A glutamate sits on a helix of this PA4642 family protein from an unclassified Congregibacter, right beside an aspartate. That acidic pair marks one side of a mostly helical site, which also offers alanines, leucines and a proline for a binder to lean on. Our binder is a 119-residue nanobody. All structures and outcomes here are computed, and none has been measured.

The target: MRKDKAKVLDEQWDDERVASFLEPRPGDGENADFRLLLRAYQSMRDSDFARFLPLFCSAGRDINAVGDEGKTLLQEVSEHRYGTAYAEVLKTHGATEGAG

The starting nanobody: QVKLQESGGGLVQPGESLTLSCAVSVRSSGFTGIGWYRQAPGKQREMVASIVGTSFKLYLDSVKGRFTVSRDNTKNTVKLQMNSLKPEDTAIYYCNAYFTSGYTYSQYWGQGTQVTVSS

A model of the two together, with the target as the first chain:
Amino acid sequence: MRKDKAKVLDEQWDDERVASFLEPRPGDGENADFRLLLRAYQSMRDSDFARFLPLFCSAGRDINAVGDEGKTLLQEVSEHRYGTAYAEVLKTHGATEGAG
Amino acid sequence: QVKLQESGGGLVQPGESLTLSCAVSVRSSGFTGIGWYRQAPGKQREMVASIVGTSFKLYLDSVKGRFTVSRDNTKNTVKLQMNSLKPEDTAIYYCNAYFTSGYTYSQYWGQGTQVTVSS
């Protein structure tokens, strides 16, 4: 379980803050789609994440990108105690539990 | 009904510039964001530049410093200034506007305008 999901702040993010997570960071490399998706998950409550995912997909990024261990974000989130709402949002936008 | 109409595409030489314009029909206020996407043959559509909220701008890494997105709310237009164009910028460019509220998402696309940078 990722510790950054133990407490979720009450404030809803403004649109600009949600969209800012579409910017890749130095060092993301060819794994950028997964890293962008992971950072959004780790930073946002589920309702903000739900606002982020359509932007992520419409920008042509791969919701089923795999991380260094060969797992999609949906596979990782499904193992998390507080990940149910995020998993449902991911599935709504085409995420699968396929083998990376 | 929201309609987006792109213009300004064309054929140019490498290093030249183009300005794309997107006319937004009335009732354009209230969008979460508006911007430009492109799709080259055989590739997935990718975000090129967007304005979110009033002034926050996002750019594709490969166009940063060359492209500038701007919005004129009094004329309901969004422009993309494309400088130092390269053959790899060749694509159909689409205007896109979107609205998000909680779990609700809506988006609107223009028909696209072709930009071709000769090799």
């Amino acid at each position: 379980m990722r510790k950054d999901k133990a407490k979720v702040l009450d404030e809803q993010w403004d649109d600009e803050r949600v969209a800012s997570f579409l910017e890749p960071r130095p060092g993301d490399g060819e794994n950028a789609d997964f890293r962008l998706l992971l950072r959004a998950y780790q930073s946002m409550r589920d309702s903000d994440f739900a606002r982020f995912l359509p932007l992520f997909c419409s920008a042509g990024r791969d919701i089923n990108a795999v991380g260094d261990e060969g797992k999609t974000l949906l596979q990782e989130v499904s193992e998390h105690r507080y990940g149910t709402a995020y998993a449902e949002v991911l599935k709504t936008h085409g995420a699968t539990e396929g083998a990376g | 009904q929201v309609k987006l109409q792109e213009s300004g595409g064309g054929l140019v030489q490498p290093g030249e510039s183009l300005t794309l314009s997107c006319a937004v029909s009335v009732r354009s206020s209230g969008f979460t964001g508006i911007g430009w996407y492109r799709q080259a043959p055989g590739k997935q559509r990718e975000m090129v530049a967007s304005i979110v909220g009033t002034s926050f701008k996002l750019y594709l890494d490969s166009v940063k410093g060359r492209f500038t997105v701007s919005r004129d709310n009094t004329k309901n237009t969004v422009k993309l200034q494309m400088n130092s164009l390269k053959p790899e910028d060749t694509a159909i460019y689409y205007c896109n506007a979107y609205f998000t509220s909680g779990y609700t998402y809506s988006q609107y696309w223009g028909q696209g305008t072709q930009v071709t940078v000769s090799s």

Numbering runs sequentially along each chain, with no antibody scheme. The nanobody's CDR2 loop lies against the target's acidic pair, D15 and E16, while CDR3 covers the helix from S47 to L55. Each step swaps nanobody residues in the incumbent, the best design so far, and their contact partners are always target residues.

How does V52→I/F56→Y/L58→N/Y105→E fare against the starting design? V52 touches the target's D15, E16 and A19, F56 touches E16 and S20, L58 touches A19, L22 and E23, and Y105 rests on P54.

Prediction: It fares worse, and the complex cannot be modelled with confidence. Trading leucine and tyrosine for smaller polar side chains may cost packing, but no single swap can be blamed.

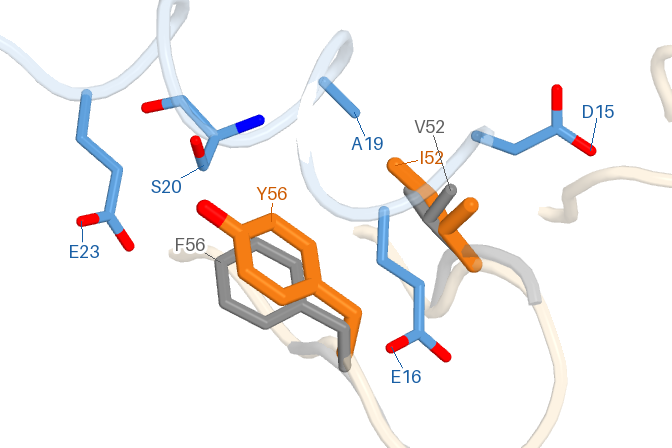
F56→Y and V52→I, overlaid on the earlier pose near target D15, E16, A19, S20 and E23, with old side chains gray, new ones orange and the target blue. Throughout, dashed lines are the polar contacts of just the one model drawn; only those that persist from model to model count as bonds in the text.

Would T54→S/F56→Y/Y98→L/G102→D hurt binding? T54's backbone hydrogen-bonds to the target's E16, F56 lies on E16 and S20, Y98 meets L55, and G102 grazes S47, A50 and R51.

Prediction: No, likely no real effect. S54 adds a side-chain hydrogen bond to E16, Y56 bonds to E23, D102 bonds to Q12, and L98 gains P54. Exposed polar groups already bond well with water, which may explain the poor return.

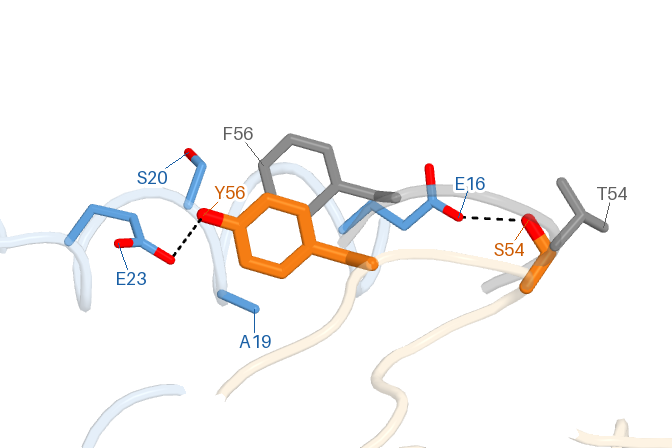
F56→Y and T54→S beside target E16, A19, S20 and E23.

Does V52→I/Y98→M improve or worsen binding? V52 sits against the target's D15, E16 and A19, and Y98 against L55.

Prediction: It improves it, giving a new incumbent. I52 leaves E16 and reaches L55, while M98 covers both P54 and L55. Nearby, the binder's T100 picks up P54 and Y105 picks up H93. Together the swaps seem to fit this nonpolar patch better.

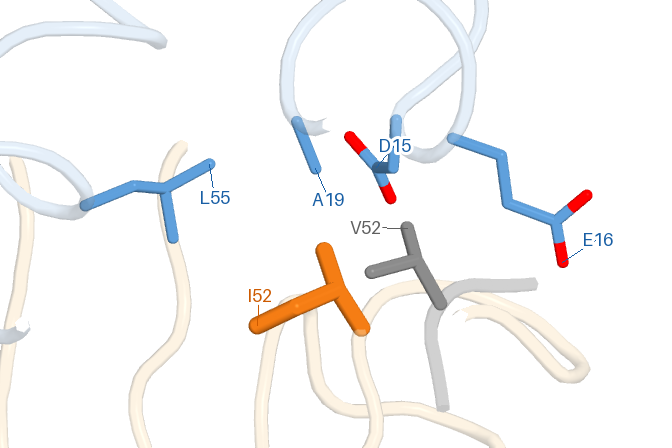
V52→I among target D15, E16, A19 and L55.

Is complex formation favoured by I52→L/G102→L? I52 nestles against the target's D15, A19 and L55, and G102 skims S47, A50 and R51.

Prediction: Strongly disfavoured, with no reliable pose. Leucine branches farther from the backbone than isoleucine and may fit position 52 badly, or its bulk may crowd position 102.

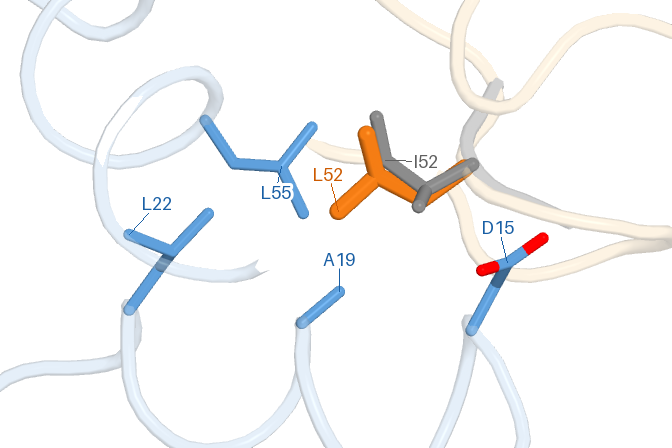
I52→L overlaid on the earlier pose, with target D15, A19, L22 and L55.

Will Y103→D/Y105→W improve, impair or maintain binding? Y103 spreads over the target's D46, S47, A50 and V89, and Y105 over P54 and H93.

Prediction: It likely impairs it severely, leaving the binder's placement uncertain. Aspartate gives up a broad ring and would bring negative charge near the target's D46, though the larger tryptophan could contribute.

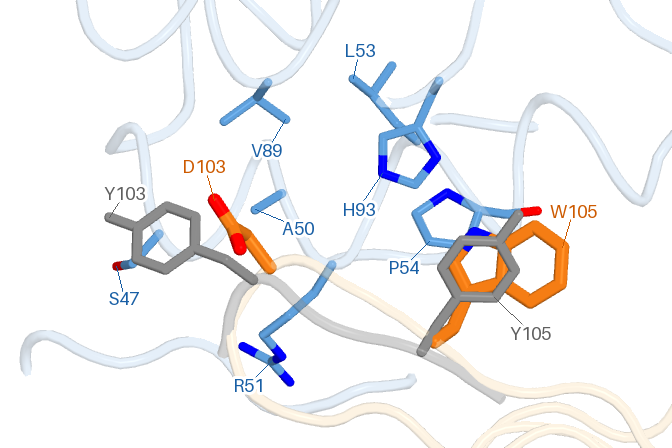
Y103→D and Y105→W overlaid on the earlier pose, near target S47, A50, P54, V89 and H93.

Would replacing the incumbent with S55→Q/F56→L/G102→L/Y103→S be an improvement? S55 bonds to the target's E16 through backbone and side chain. F56 now covers E16, A19, S20 and E23, G102 skims the helix around A50, and Y103 spans D46, S47, A50 and V89.

Prediction: No, a major setback, without a trustworthy complex. Both loops lose an aromatic ring at once, which plausibly removes too much contact surface.

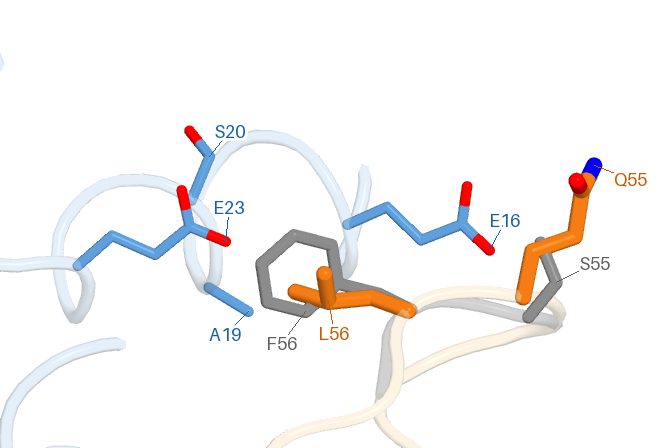
F56→L and S55→Q overlaid on the earlier pose, beside target E16, A19, S20 and E23.

How does I52→L/Y103→A compare with the incumbent? I52 contacts the target's D15, A19 and L55, and Y103 contacts D46, S47, A50 and V89.

Prediction: It fares much worse, and no dependable pose emerges. Alanine cannot cover what tyrosine does. Leucine at 52 also appears in an earlier heavy loss, so both swaps are suspects.

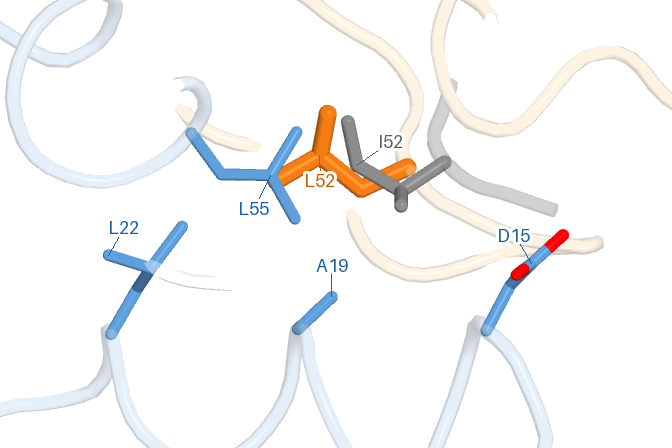
I52→L with target D15, A19, L22 and L55.

Would G53→S/G102→D weaken the binder's hold? Both glycines make only glancing contact, G53 with the target's D15 and E16, and G102 with S47, A50 and R51.

Prediction: Yes, it should hurt. S53 presses on E16, and D102 bonds to Q12 and touches S47. However, the binder's S55 loses its backbone bond to E16, and M98 loses L55. A side chain at 53 may nudge CDR2 out of position.

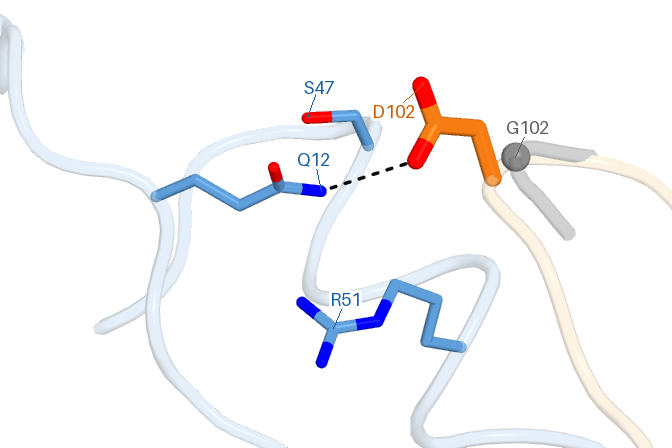
G102→D near target Q12, S47 and R51.

Is binding better or worse with T54→K/L58→Q? T54 offers its backbone to the target's E16, and L58 leans on L22.

Prediction: Better, and this becomes the incumbent. K54 keeps the backbone bond, Q58 only brushes L22 and A59, and M98 slips off L55. These contacts don't explain the gain. Lysine may suit the acidic surroundings, although no salt bridge appears.

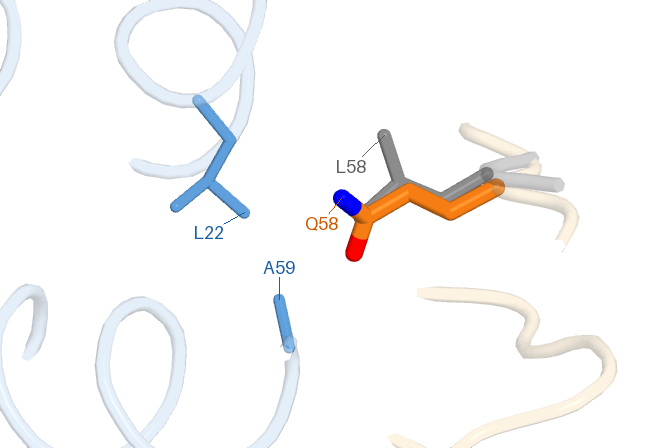
L58→Q beside target L22 and A59.

Does T32→L/S55→G favour or disfavour the complex? T32, in CDR1, rests on the target's D15, and S55 holds E16 with backbone and hydroxyl.

Prediction: It heavily disfavours it, and the pose is unresolved. Glycine removes the hydroxyl and may loosen the loop, while leucine would set a larger, oily group against a charged aspartate.

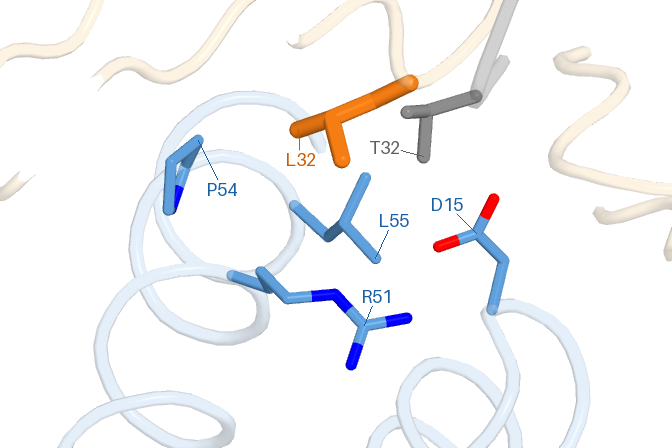
T32→L near target D15, R51, P54 and L55.

Should we expect M98→Q/T100→I to improve, impair or maintain binding? M98 touches the target's P54, and T100 touches R51 and P54.

Prediction: It likely improves it, and the variant takes over. I100 extends to L55, Q98 hydrogen-bonds to the target's S58, and framework Y37 bonds to that serine's backbone. Isoleucine keeps threonine's branching while adding nonpolar surface, which may help offset Y103 losing D46 and Y105 losing H93.

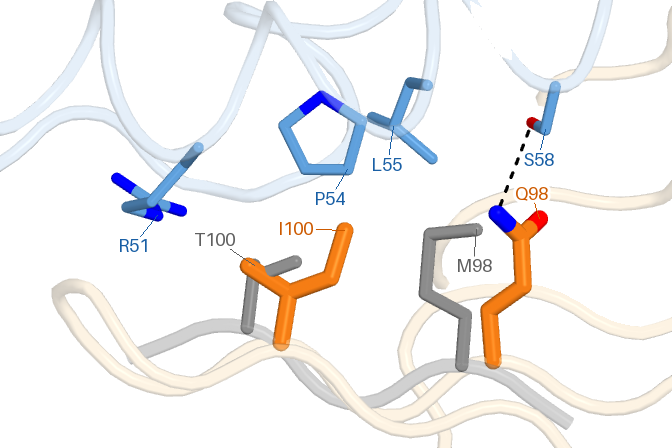
T100→I and M98→Q against target R51, P54, L55 and S58.

Would moving to F56→Y/Y105→W be an upgrade? F56 lies across the target's E16, A19, S20 and E23, and Y105 sits on P54.

Prediction: No, a setback. Y56 bonds to E23 and, through its backbone, to E16, while W105 still reaches only P54. The bigger ring finds no new partner, but the contacts leave the loss unexplained.

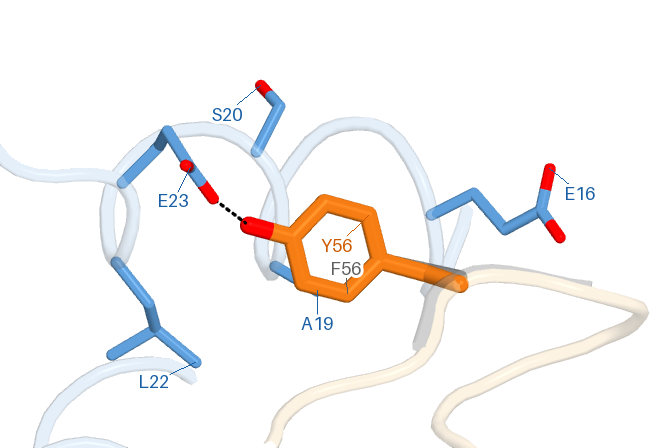
F56→Y with target E16, A19, S20, L22 and E23.

How does the G53→I/F56→Y variant fare? G53 just brushes the target's D15 and E16, and F56 covers E16, A19, S20 and E23.

Prediction: Far worse, with no convincing docked structure. Other variants with Y56 keep a pose, so suspicion leans toward isoleucine, which may overfill the space at 53.

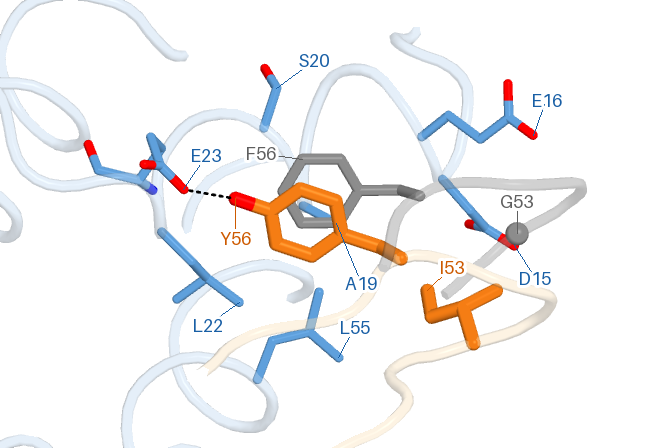
F56→Y and G53→I near target D15, E16, A19, S20 and E23.

Would F56→K/I100→E hurt how the nanobody sticks? F56 packs along the target's E16, A19, S20 and E23, and I100 along R51, P54 and L55.

Prediction: Yes, badly, and the binding mode becomes unclear. Each new charge has an opposite charge nearby on the target, but that possible attraction apparently cannot replace nonpolar packing.

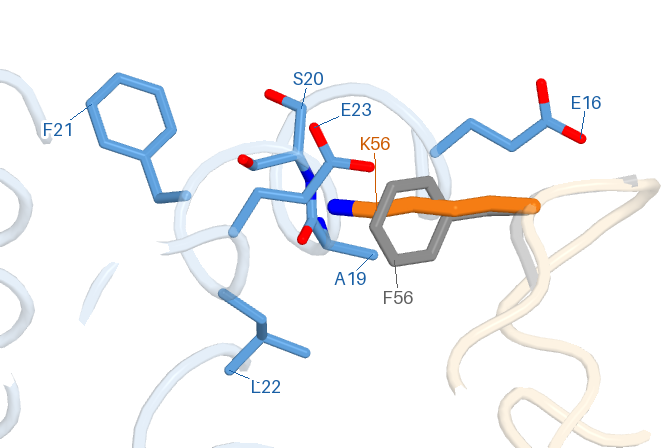
F56→K overlaid on the earlier pose, with target E16, A19, S20 and E23.

Does S28→L/G33→A/K57→T/Q98→M strengthen or weaken binding? S28, G33 and K57 have no consistent target contact, and Q98 bonds to the target's S58.

Prediction: It strengthens it, and these swaps are carried forward. M98 returns to P54, A33 grazes L55, T57 grazes E23, and L28 stays clear. Y103 regains its bond to D46 as Y37 loses its bond to the S58 backbone. Such small changes hardly explain the gain, though alanine might steady CDR1.

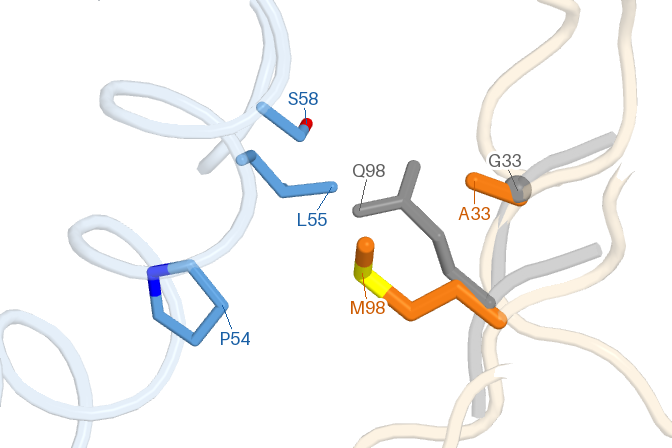
Q98→M and G33→A near target P54, L55 and S58.

Is the complex favoured with G53→W/K54→G/F56→V/Y103→K? G53 skims the target's D15 and E16, and the backbones of K54 and F56 bond to E16. F56's ring reaches across to E23, while Y103 bonds to D46 and covers S47, A50 and V89.

Prediction: Sharply disfavoured, with no credible pose. Tryptophan probably crowds CDR2, and the rings at 56 and 103 disappear together.

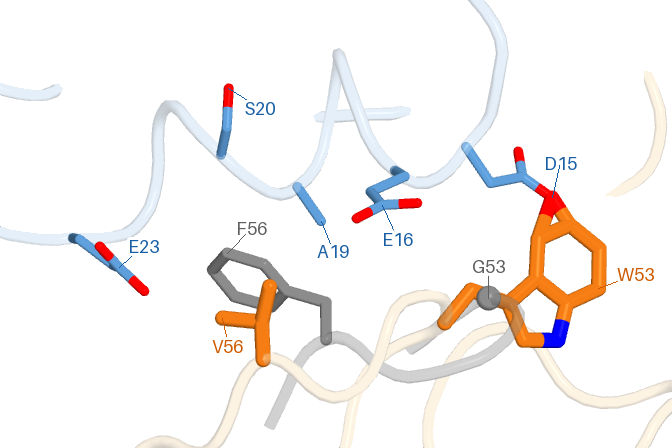
F56→V and G53→W near target D15, E16, A19, S20 and E23.

Will A33→R/S55→R/G102→T/Y105→M raise, lower or maintain affinity? A33 grazes the target's L55, S55 bonds to E16, G102 grazes A50 and R51, and Y105 rests on P54.

Prediction: It likely lowers it. R33 gains L55 and a bond to the target's S58, and T102 meets S47. But R55 keeps only the backbone bond to E16, M105 scarcely reaches P54, F56 lets go of E16, and Y103 loses its D46 bond. The new contacts seem a poor trade.

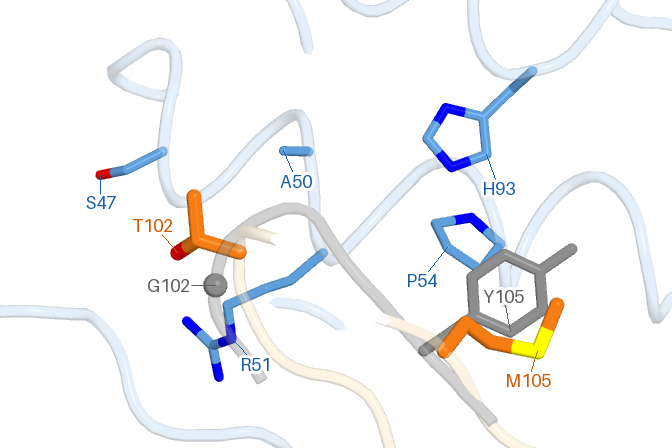
G102→T and Y105→M beside target S47, A50, R51, P54 and H93.

Would F56→Y/I100→A improve on the incumbent? F56 bonds to the target's E16 through its backbone and covers E16, A19, S20 and E23. I100 spans R51, P54 and L55.

Prediction: No, it falls behind. Y56 bonds to E23 but loses E16 and S20, and A100 retains only R51. The binder's T32 picks up L55, yet the reduced packing in both loops probably outweighs that.

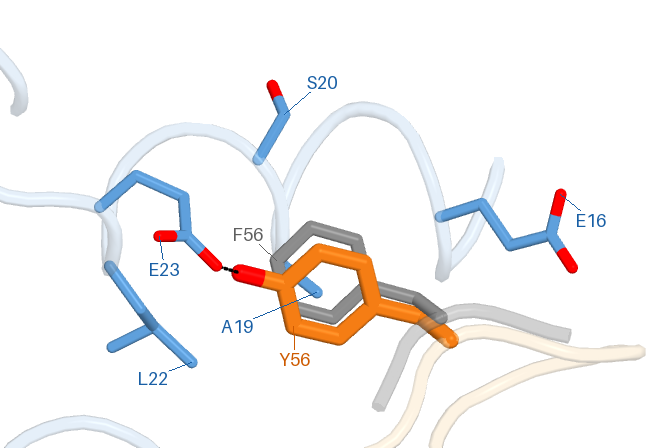
F56→Y against target E16, A19, S20, L22 and E23.

How does T32→R/G102→E measure up? T32 touches the target's D15, and G102 lightly touches A50 and R51.

Prediction: It fares far worse. R32 forms a salt bridge with D15, and E102 meets S47. Meanwhile, S55's side chain and F56's backbone lose their bonds to E16, and Y103 loses its bond to D46. Accommodating the long side chains may shift both loops.

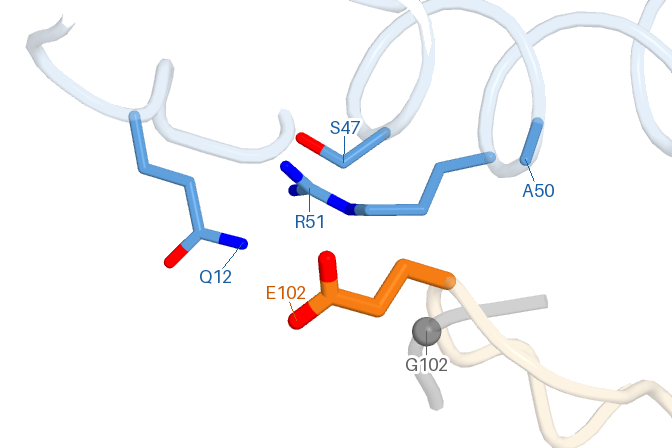
G102→E near target Q12, S47, A50 and R51.

The best design overall carries S28→L/G33→A/V52→I/T54→K/K57→T/L58→Q/Y98→M/T100→I. It is predicted to bind far better than the start, with a confidently modelled interface.

Its sequence: QVKLQESGGGLVQPGESLTLSCAVSVRLSGFTAIGWYRQAPGKQREMVASIIGKSFTQYLDSVKGRFTVSRDNTKNTVKLQMNSLKPEDTAIYYCNAMFISGYTYSQYWGQGTQVTVSS

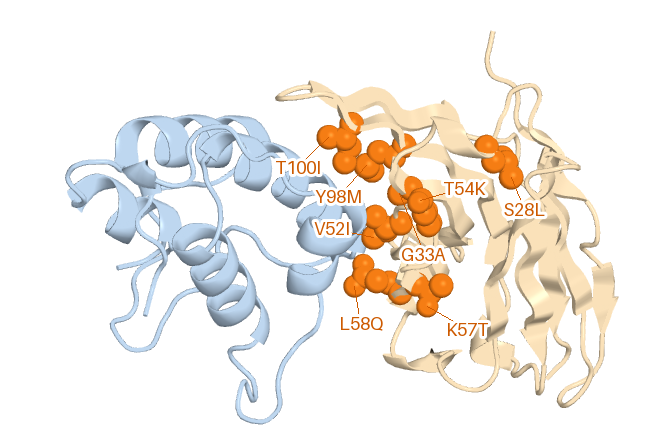
The whole final complex, with the target pale blue, the nanobody pale orange and side chains that differ from the start as orange spheres.

So what does this target want? Every swap comes with companions, so individual preferences are inferences. At the target's E16, the predictions favour a CDR2 that offers backbone hydrogen bonds from positions 54 to 56, plus the hydroxyl of S55. Phenylalanine at 56 lies over A19 and S20, and no variant with tyrosine there comes out ahead. Next door, the small T32 rests on the target's D15.

The target's A19, P54 and L55 appear to want nonpolar partners: isoleucine at binder positions 52 and 100, methionine at 98 and tyrosine at 105. The binder's Y103 supplies a ring for A50 and V89 and a hydrogen bond to D46. At the margins, K54 and Q58 show that polar side chains can fit.

The predictions argue against leucine at 52, against side chains on the glycines at 53 and 102, and against giving up the rings at 56 and 103. Above all, they favour keeping the packing and the bonds to E16 over adding a salt bridge or hydrogen bond at their expense.